Designing a minibinder against the flagellar chaperone FliS

The target is FliS from Sphingomonadales, a chaperone that assists the secretion of flagellin. The site spans several of its helices and the loops beside them, and the binder is a 63-residue minibinder with three helices.

Target sequence: MTAQRARQSYATVDSSTRTEQASPHRLIELLYDELLSCLRQAGIAIANGDLEMKSGRLSKALSIVHGLESGLDFTRGGEVARTLGDVYASVRRKVIAAGSDMDPAGLAEAADAIEGIADAWKQIRP

Starting binder: DDDDDDDDAAAKRLKKALKEAIKHKGDEDDEEAEKILDDLKNAQLYNMEKRKGKILKNILLNN

Modelled complex:
Amino acid sequence: MTAQRARQSYATVDSSTRTEQASPHRLIELLYDELLSCLRQAGIAIANGDLEMKSGRLSKALSIVHGLESGLDFTRGGEVARTLGDVYASVRRKVIAAGSDMDPAGLAEAADAIEGIADAWKQIRP
Amino acid sequence: DDDDDDDDAAAKRLKKALKEAIKHKGDEDDEEAEKILDDLKNAQLYNMEKRKGKILKNILLNN
């Protein structure tokens, strides 16, 4: 028995890996945080000329953006869902351009946009 | 007509709307703020439960 079970005694699955049981809301929160990390590290990698790090960070960023974009519900999310789709498309374009142009400015813009969404997401508790 | 980048403008508009919604979350004028945050929740959360959760979790944990 763990002290943590007091708050979610029947919601907690018997598993040795707690991160695999993250709620959908928490999972999305982690995805935004990881996307921000990838965008920032890619910018640093470009500045350092580290092509391997750049490629790895941008590839992961694209995977996260694709997953978030494919998870959008335009029926339930209304205009916000459409706007999120536009934002994710902009981020994707900036990530691709950074990979080919070695220009980190678009990455900073993408990170700024995602940070705003992530901050709002943290205010939405399940 | 030709002076705006639609995707960049959308990002700025959304960021501004979300910041205002967060600021007014506990206010009497919470109807608009609550709707924007509710729409954000529904836009991104609904399909995550079973269909995309496994794939996205793998992205986080394995690379």

Every structure and every effect on binding described here comes from computer prediction, not from a laboratory test. Each design adds mutations to the running best binder, initially the starting one, and is compared with it.

Does changing leucine 18 to isoleucine, aspartate 39 to leucine and leucine 56 to phenylalanine reduce predicted binding?

Result: Yes, it reduces it. In the starting binder, Leu18 rests on the target's Ile117 and Ala120, Asp39 on its Gly77 and Val80, and Leu56 on its Leu31 and Gly67. The mutant cannot be placed reliably, so contacts offer no explanation. The starting binder stays.

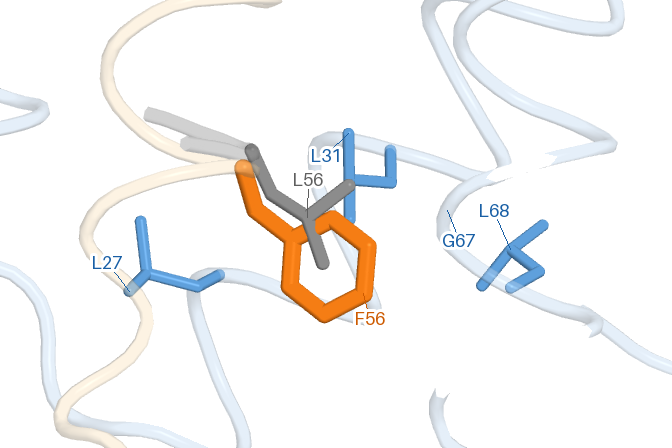
Leucine 56 to phenylalanine near target Leu31 and Gly67, with the old side chain gray, the new one orange and target residues blue. Each close-up shows one of several predicted models, with close polar atoms joined by dashes; only those that persist from model to model count as bonds in the text.

How would you characterise the impact of aspartate 7 to glutamate, leucine 18 to isoleucine and tyrosine 46 to valine on the bound state?

Result: It is predicted to be destabilised, and the mutations are dropped. Binder Asp7 originally forms a salt bridge with target Arg93, and Tyr46 hydrogen-bonds to target Arg76. Again no dependable pose emerges. Ile18, whose branched side chain suits helices less well than leucine, is a shared but unproven suspect.

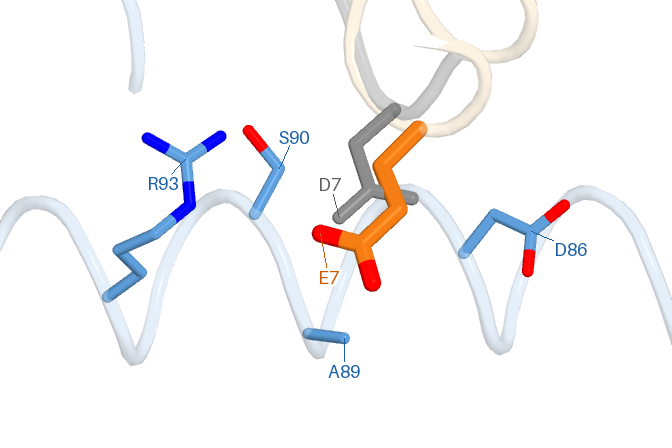
Aspartate 7 to glutamate near target Asp86, Ser90 and Arg93.

If the running best acquires isoleucine 22 to glutamine, lysine 57 to threonine and isoleucine 59 to lysine, which way would binding move?

Result: Probably nowhere; the prediction stays about flat. Gln22 keeps the contacts with target Ala120 and Gln123, Thr57 trades target Glu20 for Leu27 and Leu31, and Lys59 lets go of target Ser63 and Ile64. Gains and losses may cancel, and nothing is kept.

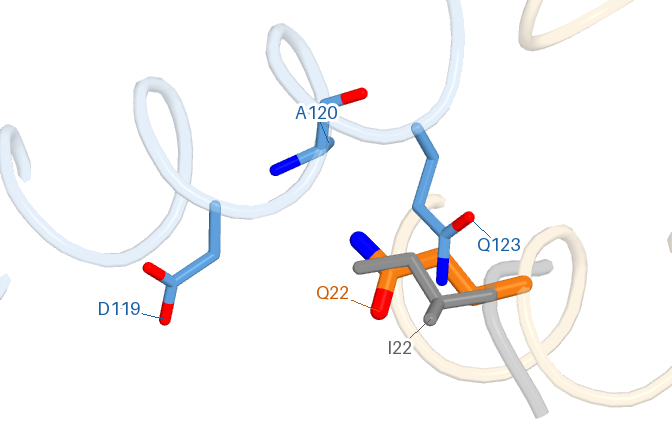
Isoleucine 22 to glutamine near target Ala120 and Gln123.

Rate leucine 40 to phenylalanine, leucine 56 to tyrosine and lysine 57 to arginine: helps, hurts, or neutral?

Result: Helps, by a large predicted margin. Binder Leu40 sits in a hydrophobic pocket formed by the target's Val80, Leu84, Ala120, Trp121 and Ile124. Phe40 keeps these contacts and reaches Ile117, probably filling the space better. Tyr56 adds packing on target Ile28 and a hydrogen bond to the backbone of Gly67, while Arg57 moves from target Glu20 to Thr19 and Leu27. The credit cannot be divided, and all three enter the running best.

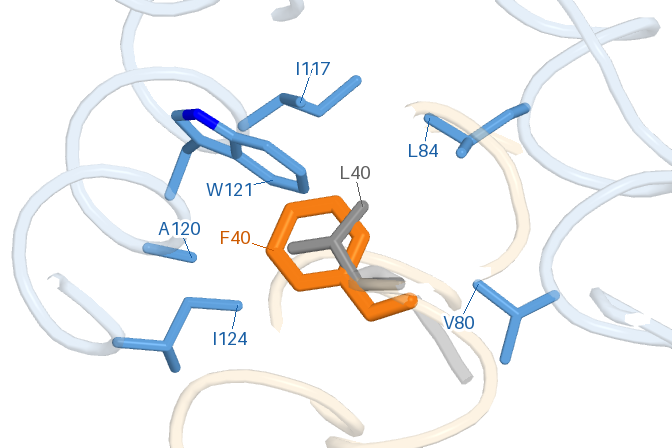
Leucine 40 to phenylalanine among target Val80, Leu84, Ile117 and Trp121.

Do leucine 18 to methionine, phenylalanine 40 to serine and tyrosine 56 to glutamine weaken predicted binding?

Result: Yes, greatly, and they are discarded. Met18 still touches target Ala120, but little Ser40 only grazes the pocket. Gln56 gives up the tyrosine's packing and its hydrogen bond to target Gly67, resting on Leu27 instead. Removing both rings probably leaves hydrophobic surface poorly covered.

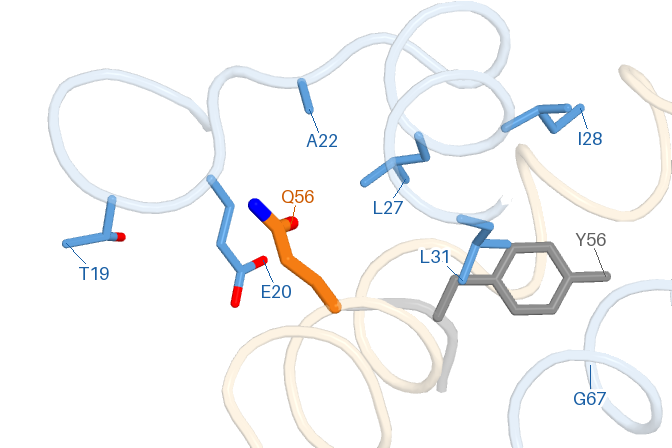
Tyrosine 56 to glutamine near target Leu27, Ile28, Leu31 and Gly67.

What do aspartate 8 to glutamate, alanine 10 to leucine and leucine 61 to methionine do to the bound state?

Result: Its predicted stability is essentially unaltered, so the running best stands. Leu10 packs on target Thr83, Asp86 and Val87, which alanine only brushes. However, Glu8 loses the salt bridge to target Lys94 and remains near the like-charged Glu109. Met61 shifts from target Thr19 to Ser16. Added packing need not bring a net gain.

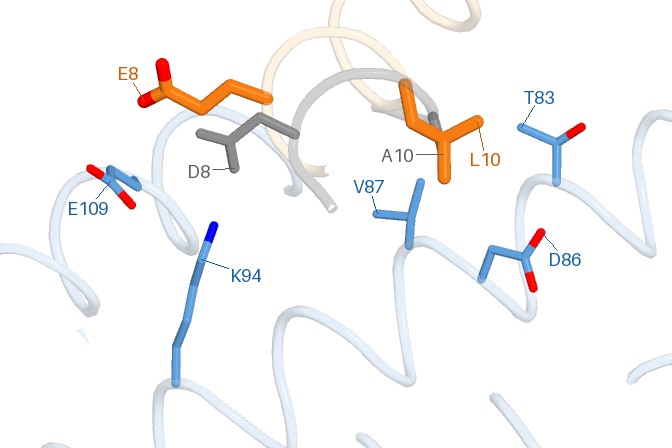
Alanine 10 to leucine and aspartate 8 to glutamate near target Thr83, Val87, Lys94 and Glu109.

Suppose the running best takes on alanine 11 to proline, phenylalanine 40 to asparagine and leucine 61 to tyrosine. Where would binding go?

Result: Sharply downward, in the prediction, and none is retained. Polar Asn40 loses target Leu84, Ile117 and Ala120, suggesting an underfilled pocket. Pro11 keeps its contacts with target Val87 and Ala113 but may strain the binder's first helix. Tyr61 leaves target Thr19 without finding a stable partner.

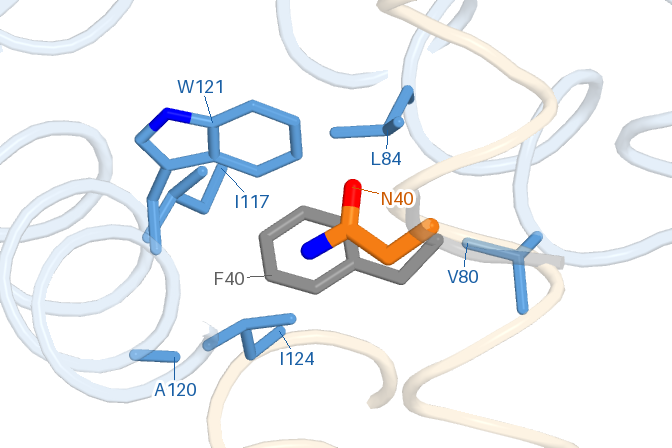
Phenylalanine 40 to asparagine among target Val80, Leu84, Ile117 and Trp121.

Rate aspartate 39 to tyrosine, phenylalanine 40 to tryptophan and leucine 60 to glutamine: helpful, harmful, or neutral?

Result: Very harmful to predicted binding, so they are set aside. Tyr39 keeps target Gly77 and Val80. Trp40, though larger than phenylalanine, loses target Leu84 and Ile117, which suggests that shape matters as well as bulk. Gln60 abandons the leucine's packing on target Thr19, Leu30, Leu31 and Glu34.

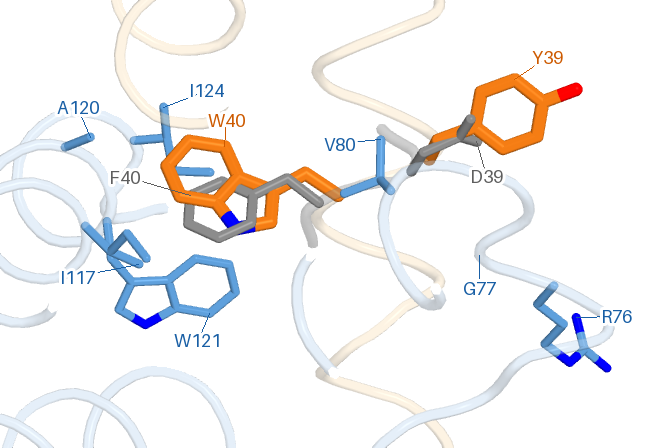
Phenylalanine 40 to tryptophan and aspartate 39 to tyrosine near target Gly77, Val80, Ile117 and Trp121.

Is predicted binding reduced by aspartate 39 to glutamate, phenylalanine 40 to glutamine and asparagine 62 to serine?

Result: Yes, severely, and the running best is unchanged. Glu39 adds hydrogen bonds to the target backbone at Glu79 and Val80, and Ser62 preserves a backbone bond to target Lys60. Gln40 bonds to the backbone of target Ile117 but no longer packs on Val80, Leu84 or Ile117. Hydrogen bonds seem a poor substitute for filling this pocket.

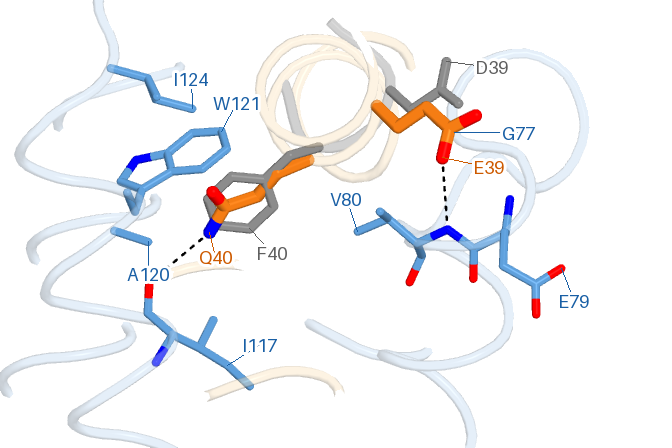
Phenylalanine 40 to glutamine and aspartate 39 to glutamate near target Glu79, Val80 and Ile117.

How does the bound state respond to alanine 10 to proline, aspartate 39 to glutamine and methionine 48 to tryptophan?

Result: It is predicted to be stabilised, and all three join the running best. Pro10 settles on target Asp86, near the start of the binder's helix, where proline is more easily tolerated. Gln39 keeps target Gly77 and Val80 while shedding a charge. Trp48 holds target Pro24 and Leu27 but loses Ile28. Elsewhere, binder Lys52 gains a hydrogen bond to the backbone of target Gly71. These modest shifts do not clearly explain the gain.

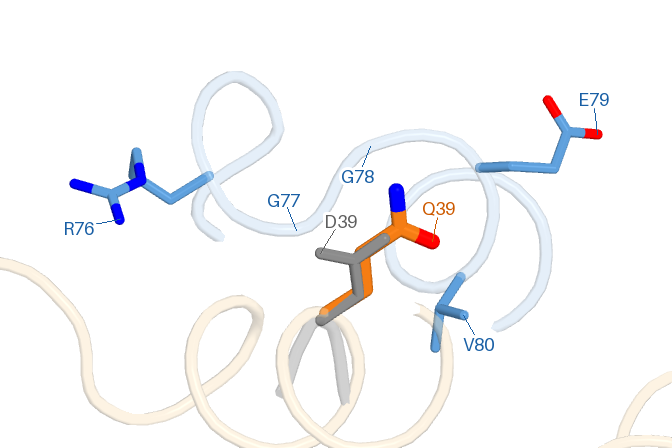
Aspartate 39 to glutamine near target Gly77, Glu79 and Val80.

With isoleucine 22 to valine, phenylalanine 40 to tyrosine and leucine 45 to serine, which direction would binding take?

Result: Downward, the prediction says, so they are left behind. Tyr40 keeps the phenylalanine's contacts and adds a hydrogen bond to the backbone of target Ile117. Ser45, however, loses target Pro24, His25 and Trp121, and Val22 loses target Ala120. The shortened side chains could account for the decline, so tyrosine's own effect remains uncertain.

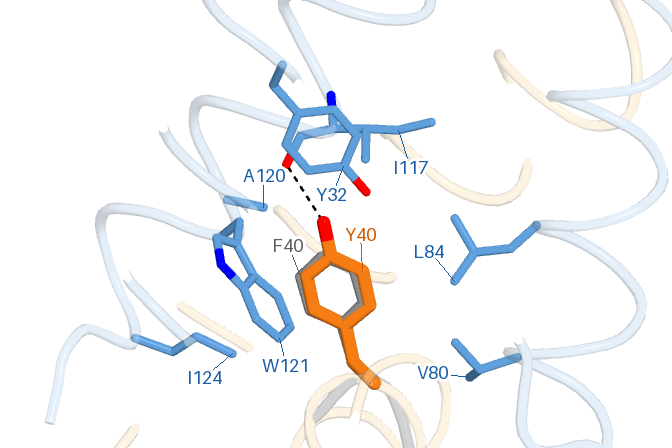
Phenylalanine 40 to tyrosine among target Leu84, Ile117 and Trp121.

Rate lysine 15 to arginine, lysine 25 to arginine and glutamine 44 to threonine: helps, hurts, or neutral?

Result: Hurts predicted binding, and none is adopted. Arg15 gains a salt bridge with target Asp112, and Arg25 keeps a bond to the backbone of target Gln123 while adding packing on Ile124. Thr44 loses glutamine's hydrogen bonds to target Tyr32 and Tyr88, along with its packing on Leu84. Threonine is probably too short to reach those hydroxyl groups.

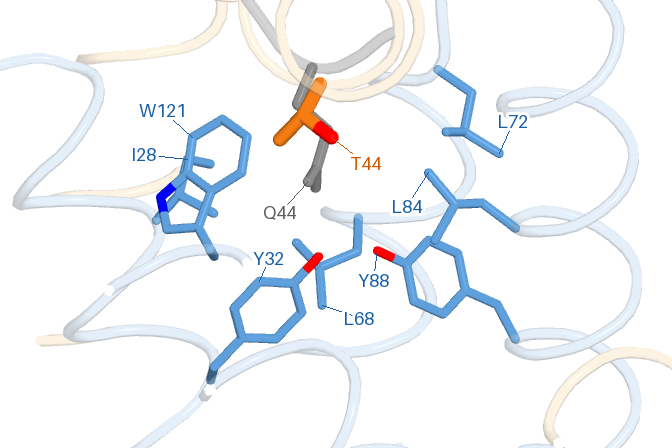
Glutamine 44 to threonine near target Tyr32, Tyr88 and Trp121.

Do leucine 18 to tyrosine, arginine 57 to asparagine and isoleucine 59 to tyrosine lower predicted binding?

Result: Yes, by a lot, and they go no further. Tyr18 adds target Gln123, and Tyr59 adds target Leu31 and Gly67. In this running best, though, Arg57 hydrogen-bonds to the target backbone at Thr19, Glu20 and Ala22, and Asn57 makes no lasting contact. Binder Asp7 also loses its salt bridge with target Arg93. These losses plausibly outweigh the extra packing.

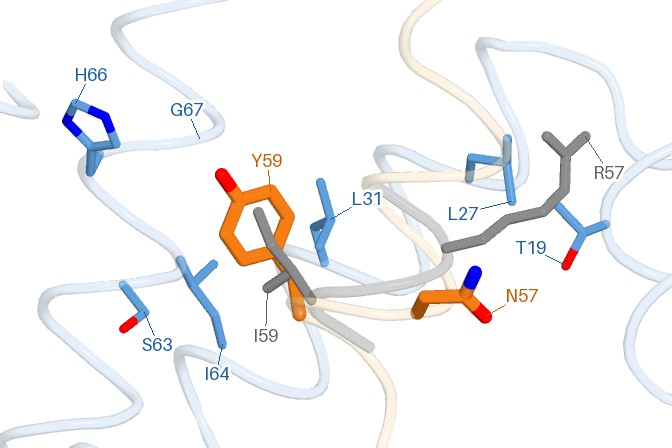
Isoleucine 59 to tyrosine and arginine 57 to asparagine near target Thr19, Leu31, Ser63 and Gly67.

How would you describe the effect of aspartate 8 to tryptophan, leucine 14 to phenylalanine and alanine 43 to threonine on the bound state?

Result: The modelled complex is destabilised, and the running best remains. Trp8 spreads over the target around Ser90, Val91 and Glu109, Phe14 adds target Val80, and Thr43 adds target Leu72. Lost are the salt bridge to target Lys94 and binder Ala11's contact with target Ala113. With so much gained, the contacts do not readily explain the outcome.

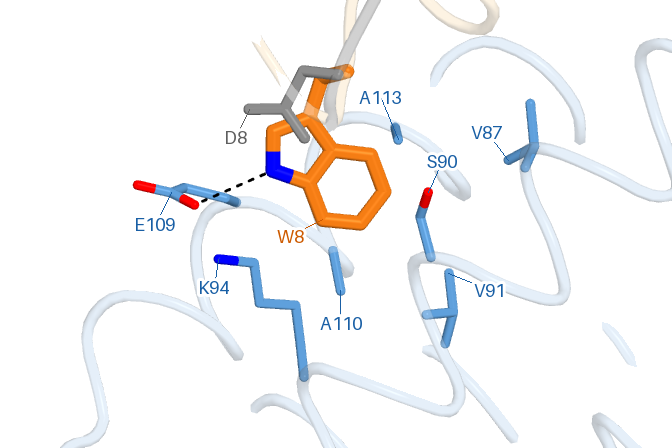
Aspartate 8 to tryptophan near target Ser90, Lys94 and Glu109.

If lysine 25 to histidine, glutamine 39 to methionine and leucine 60 to tyrosine are introduced, how would binding move?

Result: Steeply downward, as computed, so they are not kept. His25 loses the bond to the backbone of target Gln123, while Met39 keeps its neighbours. Tyr60 retains leucine's packing and bonds to target Arg18, but binder Lys52 and Tyr56 lose their bonds to target Gly71 and Gly67. The bulkier ring may nudge the binder's third helix out of position.

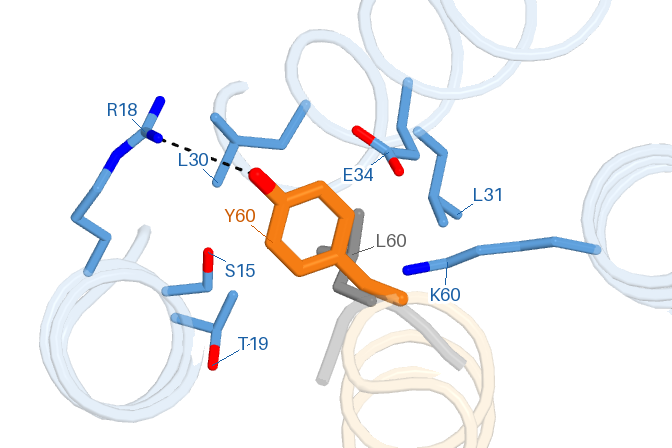
Leucine 60 to tyrosine near target Arg18, Leu30, Leu31 and Glu34.

Rate leucine 18 to tryptophan, glutamine 44 to tyrosine and leucine 60 to asparagine: a help, a hindrance, or neutral?

Result: A major hindrance to predicted binding, and they are dropped. Trp18 gains nothing beyond target Ala120. Tyr44 reaches target Leu68, Gly71 and Leu72 and still bonds to Tyr88, but loses Tyr32. Asn60 slips off the target, suggesting that a small polar side chain cannot replace leucine here.

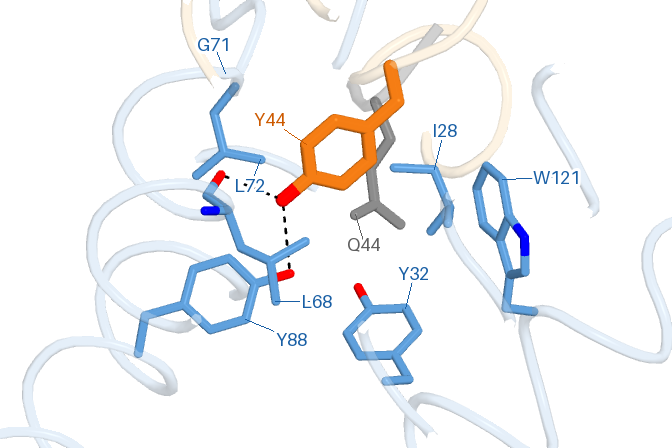
Glutamine 44 to tyrosine near target Tyr32, Leu68 and Tyr88.

The best design overall carries Pro10, Gln39, Phe40, Trp48, Tyr56 and Arg57. It is predicted to bind far better than the starting binder, with a confidently modelled interface.

Final binder: DDDDDDDDAPAKRLKKALKEAIKHKGDEDDEEAEKILDQFKNAQLYNWEKRKGKIYRNILLNN

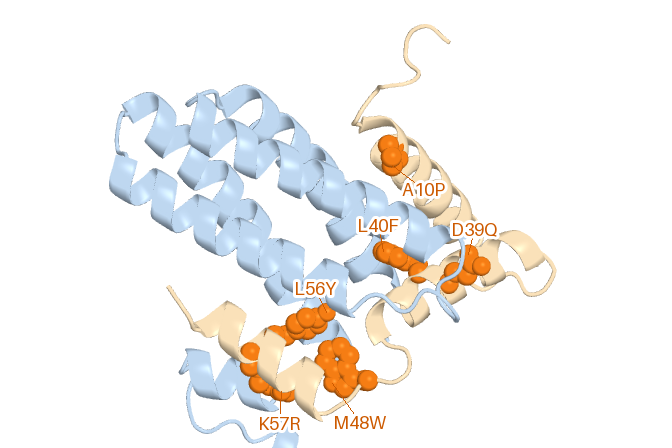
The final complex, with the target pale blue, the binder pale orange and side chains that differ from the start shown as orange spheres.

What does FliS want from a binder? Because the mutations come in groups, the preferences are inferences. The predictions favour phenylalanine at binder position 40, filling the pocket from Val80 and Leu84 to Ile117 and Trp121. Nearby, they favour glutamine at 44 to bridge the target's Tyr32 and Tyr88, and leucine at 45 to cover its Pro24, His25 and Trp121. On the binder's third helix, they favour tyrosine at 56 to combine packing with a backbone hydrogen bond, arginine at 57 to reach the target backbone around Glu20, and leucine at 60 against the target's Leu30 and Leu31.

Binder positions 10 and 39 appear more accommodating. The predictions argue against small polar residues, glutamine or tryptophan at 40, and every design that replaces binder Leu18, Gln44 or Leu60 fares worse. They also discourage adding bulk merely to touch more of the target when established packing or hydrogen bonds are lost in exchange.